# Nanobody substitutions against an actinomycete ABM domain

The nanobody covered a patch of helix and adjoining loops on an ABM domain-containing protein from Actinomycetes. Structures and outcomes alike were computed predictions, with no experiment to confirm them.

Target sequence: MSLTVVAECLAAPGYEDRLRTALEAMIEPSMEEPGCLSYRPYADLNQLGRMVIVEEWTDADALAAHFATAHFAHVEQVLSFVLAEPMTVRKLVAACVVGSPPHPGGEPTACVLVGLPPPRNMRRCAYLGKLMFSYSETSTRP

Starting nanobody: QVQLVESGGGLVQAEGSLRLSCLVSGDFSSSRSIGWYRQAPGKQREFVARISLEGETLYADSVRGRFTISKDNSKKTLYLQMGSLQPEDTAVYYCRLFLFDDYWGQGTQVTVSS

Predicted starting complex, target first:
Amino acid sequence: MSLTVVAECLAAPGYEDRLRTALEAMIEPSMEEPGCLSYRPYADLNQLGRMVIVEEWTDADALAAHFATAHFAHVEQVLSFVLAEPMTVRKLVAACVVGSPPHPGGEPTACVLVGLPPPRNMRRCAYLGKLMFSYSETSTRP
Amino acid sequence: QVQLVESGGGLVQAEGSLRLSCLVSGDFSSSRSIGWYRQAPGKQREFVARISLEGETLYADSVRGRFTISKDNSKKTLYLQMGSLQPEDTAVYYCRLFLFDDYWGQGTQVTVSS
Repeated sequence: MSLTVVAECLAAPGYEDRLRTALEAMIEPSMEEPGCLSYRPYADLNQLGRMVIVEEWTDADALAAHFATAHFAHVEQVLSFVLAEPMTVRKLVAACVVGSPPHPGGEPTACVLVGLPPPRNMRRCAYLGKLMFSYSETSTRP
Repeated sequence: QVQLVESGGGLVQAEGSLRLSCLVSGDFSSSRSIGWYRQAPGKQREFVARISLEGETLYADSVRGRFTISKDNSKKTLYLQMGSLQPEDTAVYYCRLFLFDDYWGQGTQVTVSS
């Protein structure tokens, strides 16, 4: 089951370019990891120095392997200096329902992304995220 | 878990000096930056200084030239050497370590008398 990760960063004043450069440098080495499906940093047009990274991983083990890489250890060091505030990280999976009454061999009738509880062994970067197509704070699983 | 314990606060006369210490213990990566914040009575916490693993430092304008941040990795201790202290520096001083989790110490009181 794939994981979608949404991470948000805010640069301290004067560190906007260093944050952007650090996140740009993460793209190639992250995409080279076997379990990385996508790794896309975006700049927030409404707030200078805020960036969002949208990531997709094949499974939780792939994400855990990402946290053990040298490129992650390096970016973690840079971010701890250049950020104005703690990162937020949301981990999301698809939650789907089947129509009622169930159709034989039926497809799910609706899916939303839901947050996961933090895993016990993550490097304290596992935050319970809330992201809904229509709402930013609600997680639902069928 | 990470624990941060500040010490070295006290009462000092204006133009005096103090050195604050922050002992870092627990289960964390030593690659992260650590810093000092302070909160004066009736005010919000404000940034004071930060030091990176490589020793790069950042200071708030209000303390630049008077305060020096340093660390001793072997003792897992962060220091703030405060010189030319003024009554406006009176505050509770906190050490802070963050990236994903946000850790604060309990704080140490610094009082600067005129």

Numbering runs sequentially along each chain and follows no antibody scheme. The patch centred on the target's helical stretch from F72 to V82 and the loop from L83 to M87, with Y15, R18 and V89 alongside. Each round altered the template, meaning the best design so far, and every substitution was in the binder.

## The helix and its flanks

Round 1 combined S52->Y, L53->S and L58->M in CDR2. Against the template, the variant lost heavily on predicted affinity. Binder S52 had rested against target F81, L53 against Q77, and L58 against Y15 and F81. No reliable pose emerged, so crowding by the tyrosine was only a possible explanation.

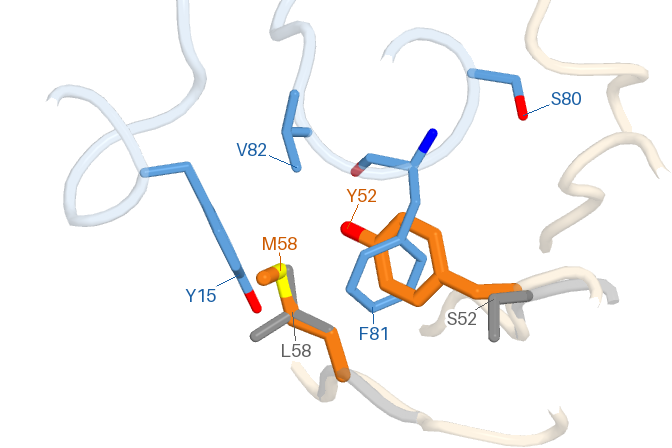
S52->Y and L58->M overlaid on the earlier pose near target Y15 and F81, with old side chains gray, new ones orange and target residues blue. Each close-up shows one of several predicted models, with close polar atoms joined by dashes; the text counts only contacts that most of the models share.

Round 2 paired L99->V with D101->Y in CDR3. Predicted binding trailed that of the template. Valine kept the backbone hydrogen bond to target M87, but its side chain traded M87 for S80. Y101 found no steady partner, and binder R32 lost its packing against S80. Neither substitution could be blamed alone.

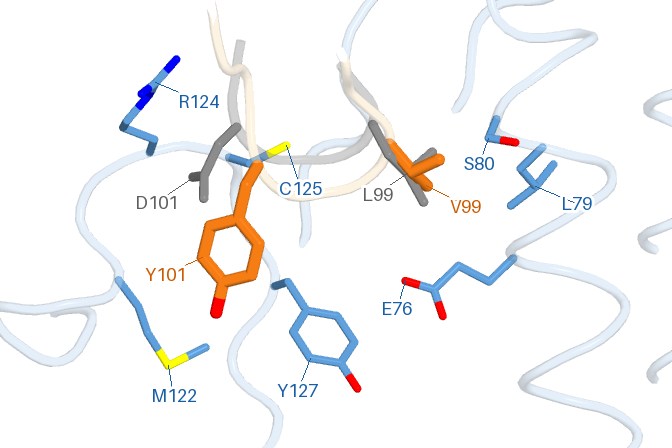
L99->V and D101->Y, with target E76, L79, S80 and Y127.

Round 3 tried R32->Y and S33->G in CDR1, together with L99->V. Bearing these, the binder was predicted to bind more strongly, and it became the template. Y32 replaced a salt bridge to target E76 with a hydrogen bond and lay along E76, Q77 and S80. G33 kept only the backbone bond to S80, while V99 touched L79 and S80 and stayed bonded to M87. A broad ring beside a minimal residue may have fitted the helix more closely.

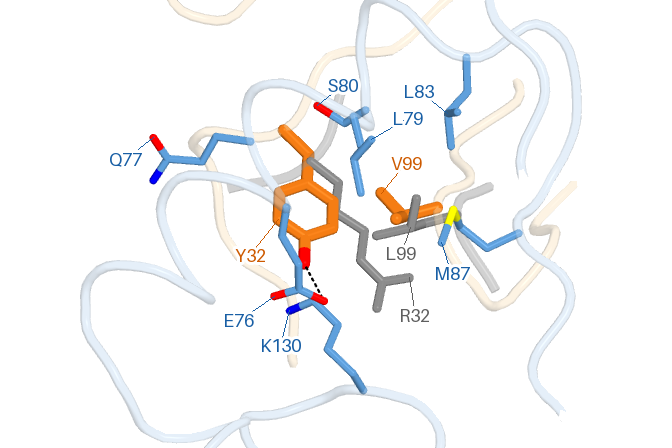
R32->Y and L99->V beside target E76, Q77, L79, S80 and M87.

Round 4 made Y32->D, G33->L and E56->S. The variant lost badly to the template on predicted affinity and could not be placed with confidence. Aspartate would have brought negative charge near target E76, leucine would have added bulk beside S80, and serine could not have kept binder E56's salt bridge to R18. Any of these might have hurt.

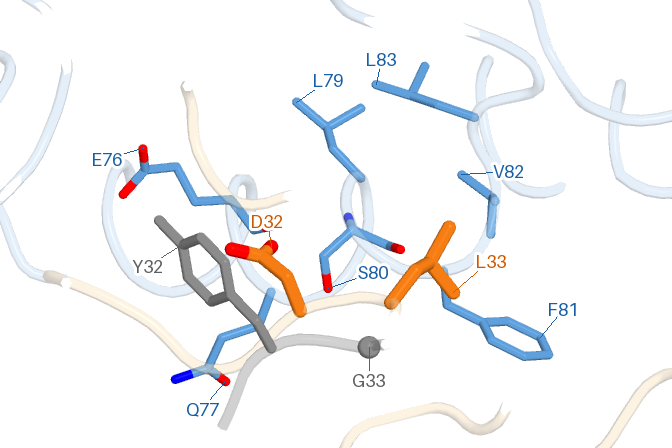
Y32->D and G33->L overlaid on the earlier pose along target E76 to L83.

Round 5 brought S29->G, S31->N and L58->V. Modelled binding surpassed the template's, and all three were carried forward. V58 touched target Y15 and F81, where leucine had by then reached only Y15. G29 had no steady contact, N31 only grazed Q77, and binder R50 lost its bond to the L83 backbone. The added hydrophobic contact was a plausible but unisolated source of the gain.

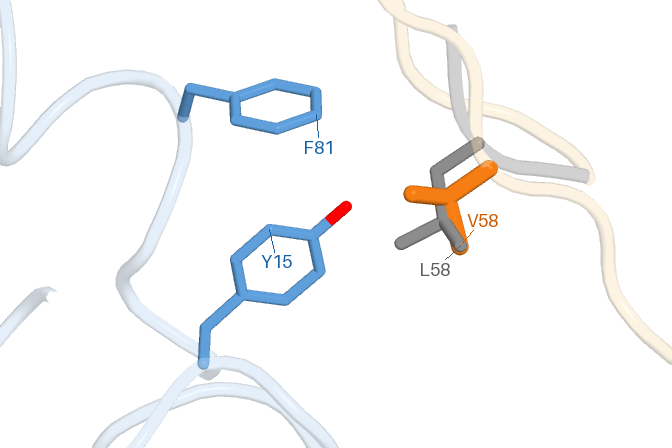
L58->V next to target Y15 and F81.

Round 6 tested G33->L, F100->K and D101->W. With these substitutions, the binder was expected to bind far less strongly, and its pose was unresolved. Binder F100 had nestled against target F72, E76, M87 and V89, a mostly nonpolar site that probably suited lysine poorly. Leucine beside S80 was again a suspect too.

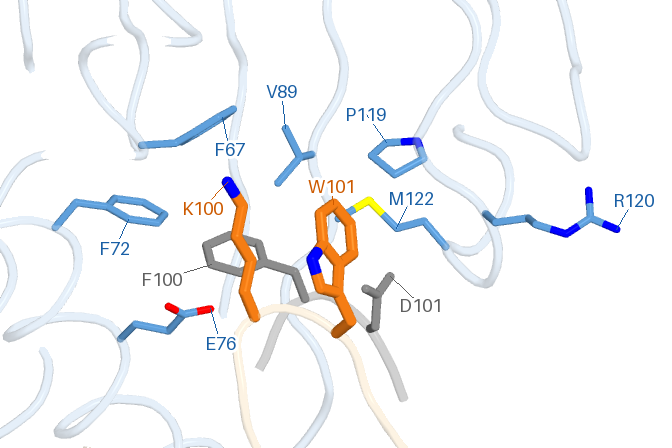
F100->K and D101->W overlaid on the earlier pose near target F72, E76, V89 and M122.

## The edges of the patch

Round 7 changed only V58->M. Against the template, this variant won on predicted affinity and replaced it. Methionine kept target Y15 and F81 and also reached A12, suggesting that a long, flexible side chain covered this hydrophobic edge better. Binder N31 gained a backbone hydrogen bond to Q77 and R50 regained its bond to L83, although E56 lost one to Y15. The same methionine had been in round 1, which showed how a group could mask a useful substitution.

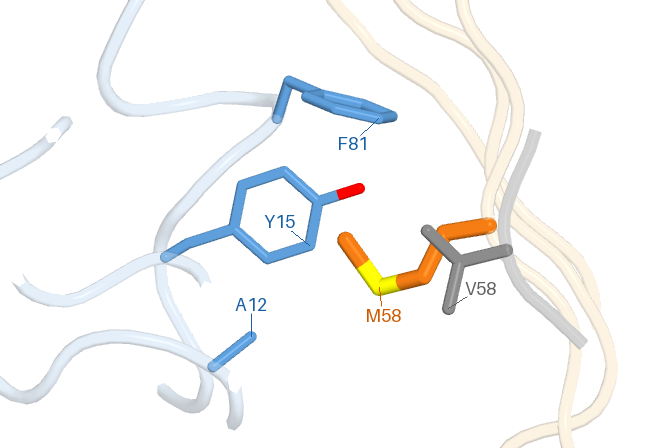
V58->M with target A12, Y15 and F81.

Round 8 introduced N31->I, G33->S and D102->E. Computed binding fell behind the template's. I31 lost the backbone bond to target Q77, while E102 still touched P86. S33 restored hydrogen bonds to S80 and the F81 backbone, so extra bonds did not guarantee a better prediction.

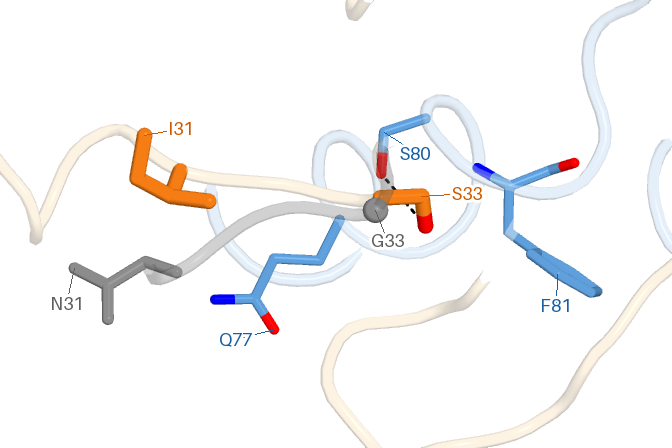
N31->I and G33->S near target Q77, S80 and F81, with the old binder overlaid on the new pose.

Round 9 paired G29->L with L97->H. Bearing both, the binder was predicted to hold the target more strongly, and it became the template. L29 had no steady contact, and H97 merely brushed target S80. Binder L53 picked up Q77, while Y32 lost its hydrogen bond to E76. The contacts did not clearly explain the gain.

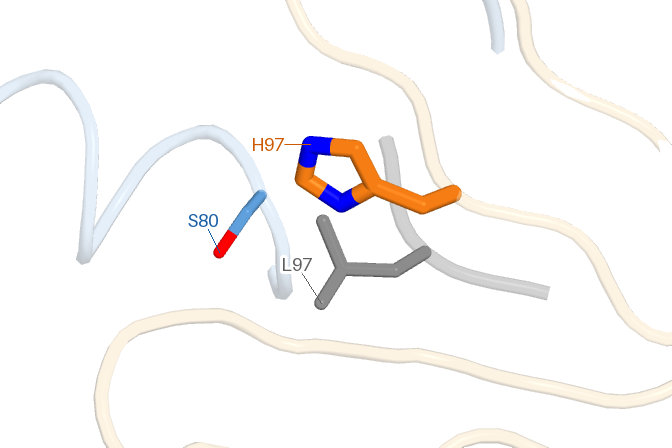
L97->H beside target S80.

## CDR3 along the loop and CDR2 around F81

Round 10 combined T57->I, F98->I and F100->Y. The variant lost to the template by a wide margin on predicted affinity. Binder F98 had spanned target L83 to P86, but isoleucine gave up L83 and A84 as the pose shifted. Y100 hydrogen-bonded to E76 yet left F72 and V89, and I57 only skimmed F81. Lost hydrophobic coverage probably outweighed the new bond.

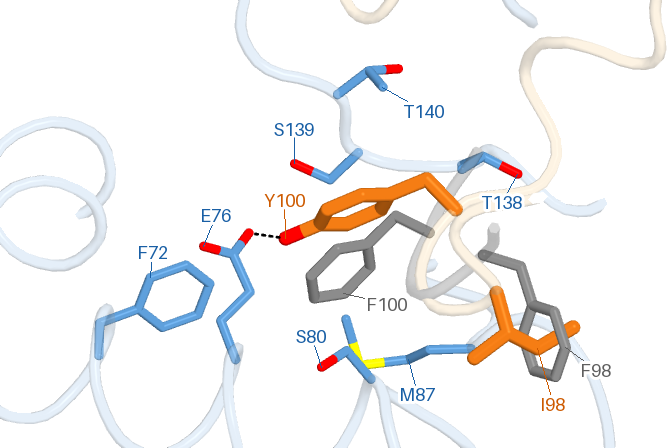
F98->I and F100->Y with target F72, E76, S80 and M87.

Round 11 tried S52->D, F100->T and Y103->R. Predicted binding trailed the template's badly, with no dependable pose. Threonine was probably too small to cover target F72, M87 and V89, and aspartate would have put a charge against F81. Binder Y103 had held no steady contact.

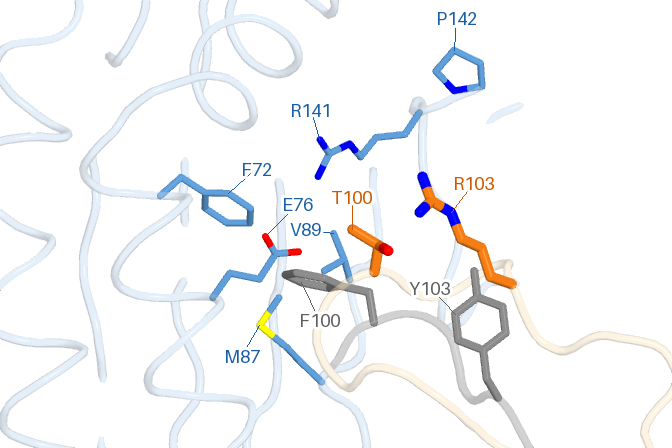
F100->T and Y103->R with target F72, M87, V89 and R141.

Round 12 made R50->P and Y103->F. With this pair, the binder was expected to bind much more weakly, and its placement was uncertain. Binder R50 had leaned on target F81 and hydrogen-bonded to the backbone of F81 and L83. Proline could not donate those bonds and might have distorted the binder's strand, making it the likelier cause.

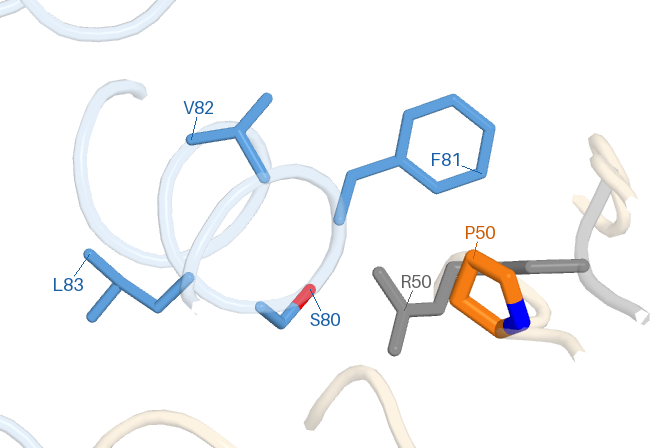
R50->P near target S80, F81, V82 and L83.

Round 13 paired F100->W with D102->E. Against the template, the variant lost heavily on predicted affinity. W100 kept target F72, M87 and V89 and added a hydrogen bond to E76. E102 let go of P86, which binder D101 took up. These modest changes did not account for so large a drop.

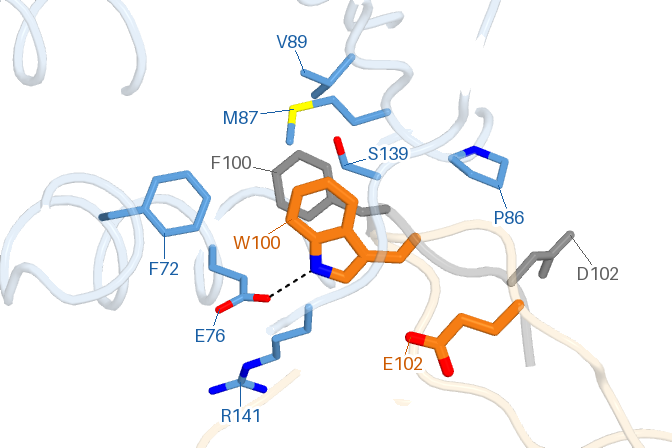
F100->W and D102->E with target F72, E76, P86, M87 and V89.

Round 14 tested I51->N, E56->Q and R96->K. Modelled binding fell far short of the template's, and no trustworthy pose appeared. Glutamine removed the charge that had paired with target R18. Binder I51 and R96 had only grazed F81 and P86, respectively, so any harm there may have come through the nanobody's own fold.

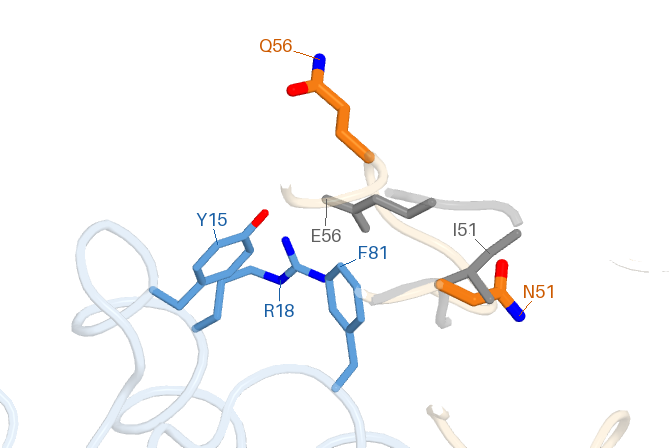
I51->N and E56->Q overlaid on the earlier pose near target Y15, R18 and F81.

Round 15 brought Y32->N, R50->L and S52->I. Bearing these, the binder was predicted to bind far less strongly and had no settled position. Asparagine lacked the ring that had covered the target helix, leucine could not reproduce arginine's bonds to the F81 and L83 backbone, and isoleucine added bulk beside F81. Their effects could not be separated.

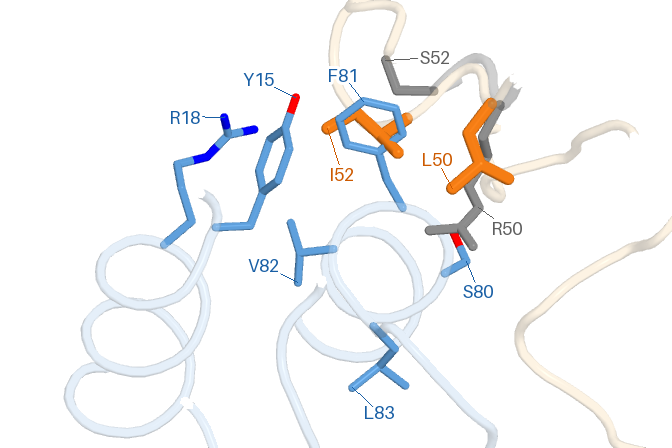
R50->L and S52->I overlaid on the earlier pose near target S80, F81 and L83.

Round 16 combined S52->L, F98->L and Y103->W. The variant lost to the template on predicted affinity by a large margin. The pose shifted, L52 touched target A12 instead of F81, L98 retained only P86, and W103 made no steady contact. Binder E56 lost both R18 and F81. New hydrogen bonds from binder R50 and H97 apparently did not compensate.

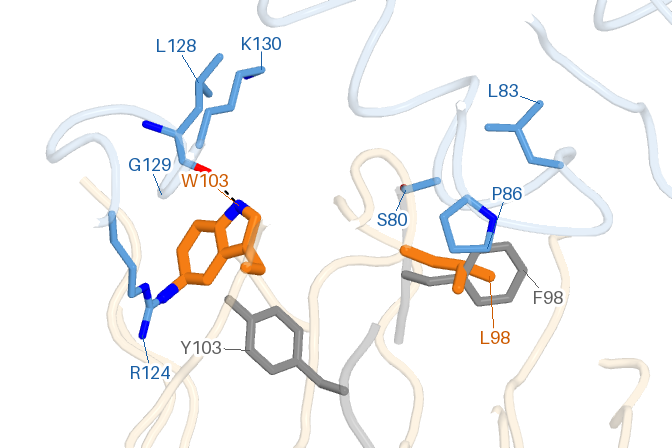
F98->L and Y103->W with target S80, L83 and P86.

Round 17 made S52->R, F98->S and D102->Q. Predicted binding lagged far behind the template's, and the complex could not be modelled convincingly. Serine removed the ring lying along target L83 to P86, arginine may have crowded F81, and glutamine altered another contact with P86.

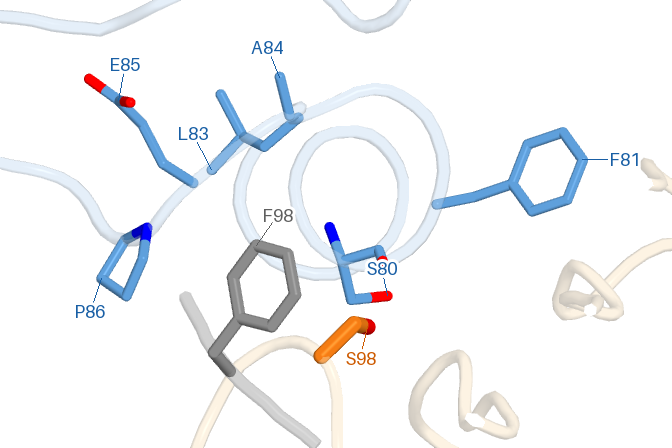
F98->S overlaid on the earlier pose beside target L83, A84, E85 and P86.

## The interface as a whole

The best design came from round 9, with a confidently modelled interface and far stronger predicted binding than the start. It carried S29->L, S31->N, R32->Y, S33->G, L58->M, L97->H and L99->V.

Final nanobody: QVQLVESGGGLVQAEGSLRLSCLVSGDFLSNYGIGWYRQAPGKQREFVARISLEGETMYADSVRGRFTISKDNSKKTLYLQMGSLQPEDTAVYYCRHFVFDDYWGQGTQVTVSS

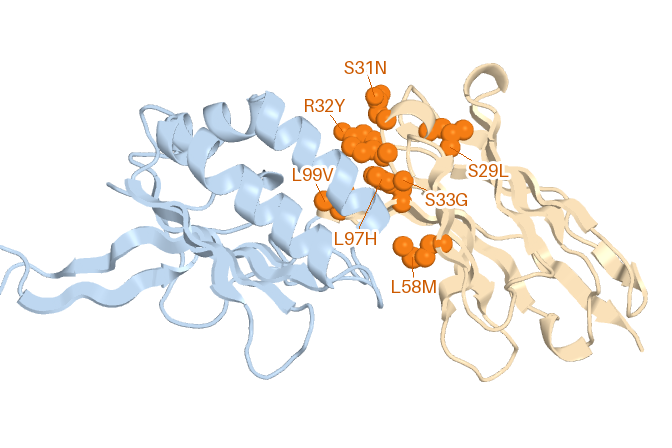
The final complex, with the target pale blue, the binder pale orange and side chains that differ from the start as orange spheres.

Along the target helix, the predictions favored an aromatic ring at binder position 32, glycine at 33, and backbone hydrogen bonds from N31 to Q77 and G33 to S80. Around target F81, they favored binder R50 for bonding to the backbone, a small serine at 52, an acidic E56 facing R18, and methionine at 58 reaching A12 and Y15. Only the methionine's benefit was isolated.

In CDR3, they favored phenylalanine at 98 along target L83 to P86 and at 100 against F72, M87 and V89. Between them, V99 kept the backbone bond to M87, and nearby D102 touched P86.

The changes to avoid were replacing either phenylalanine, even with another aromatic at 100, enlarging or charging position 52, adding bulk at 33, and removing R50 or the charge of E56. Every variant doing so fared worse in the predictions, though always alongside other substitutions.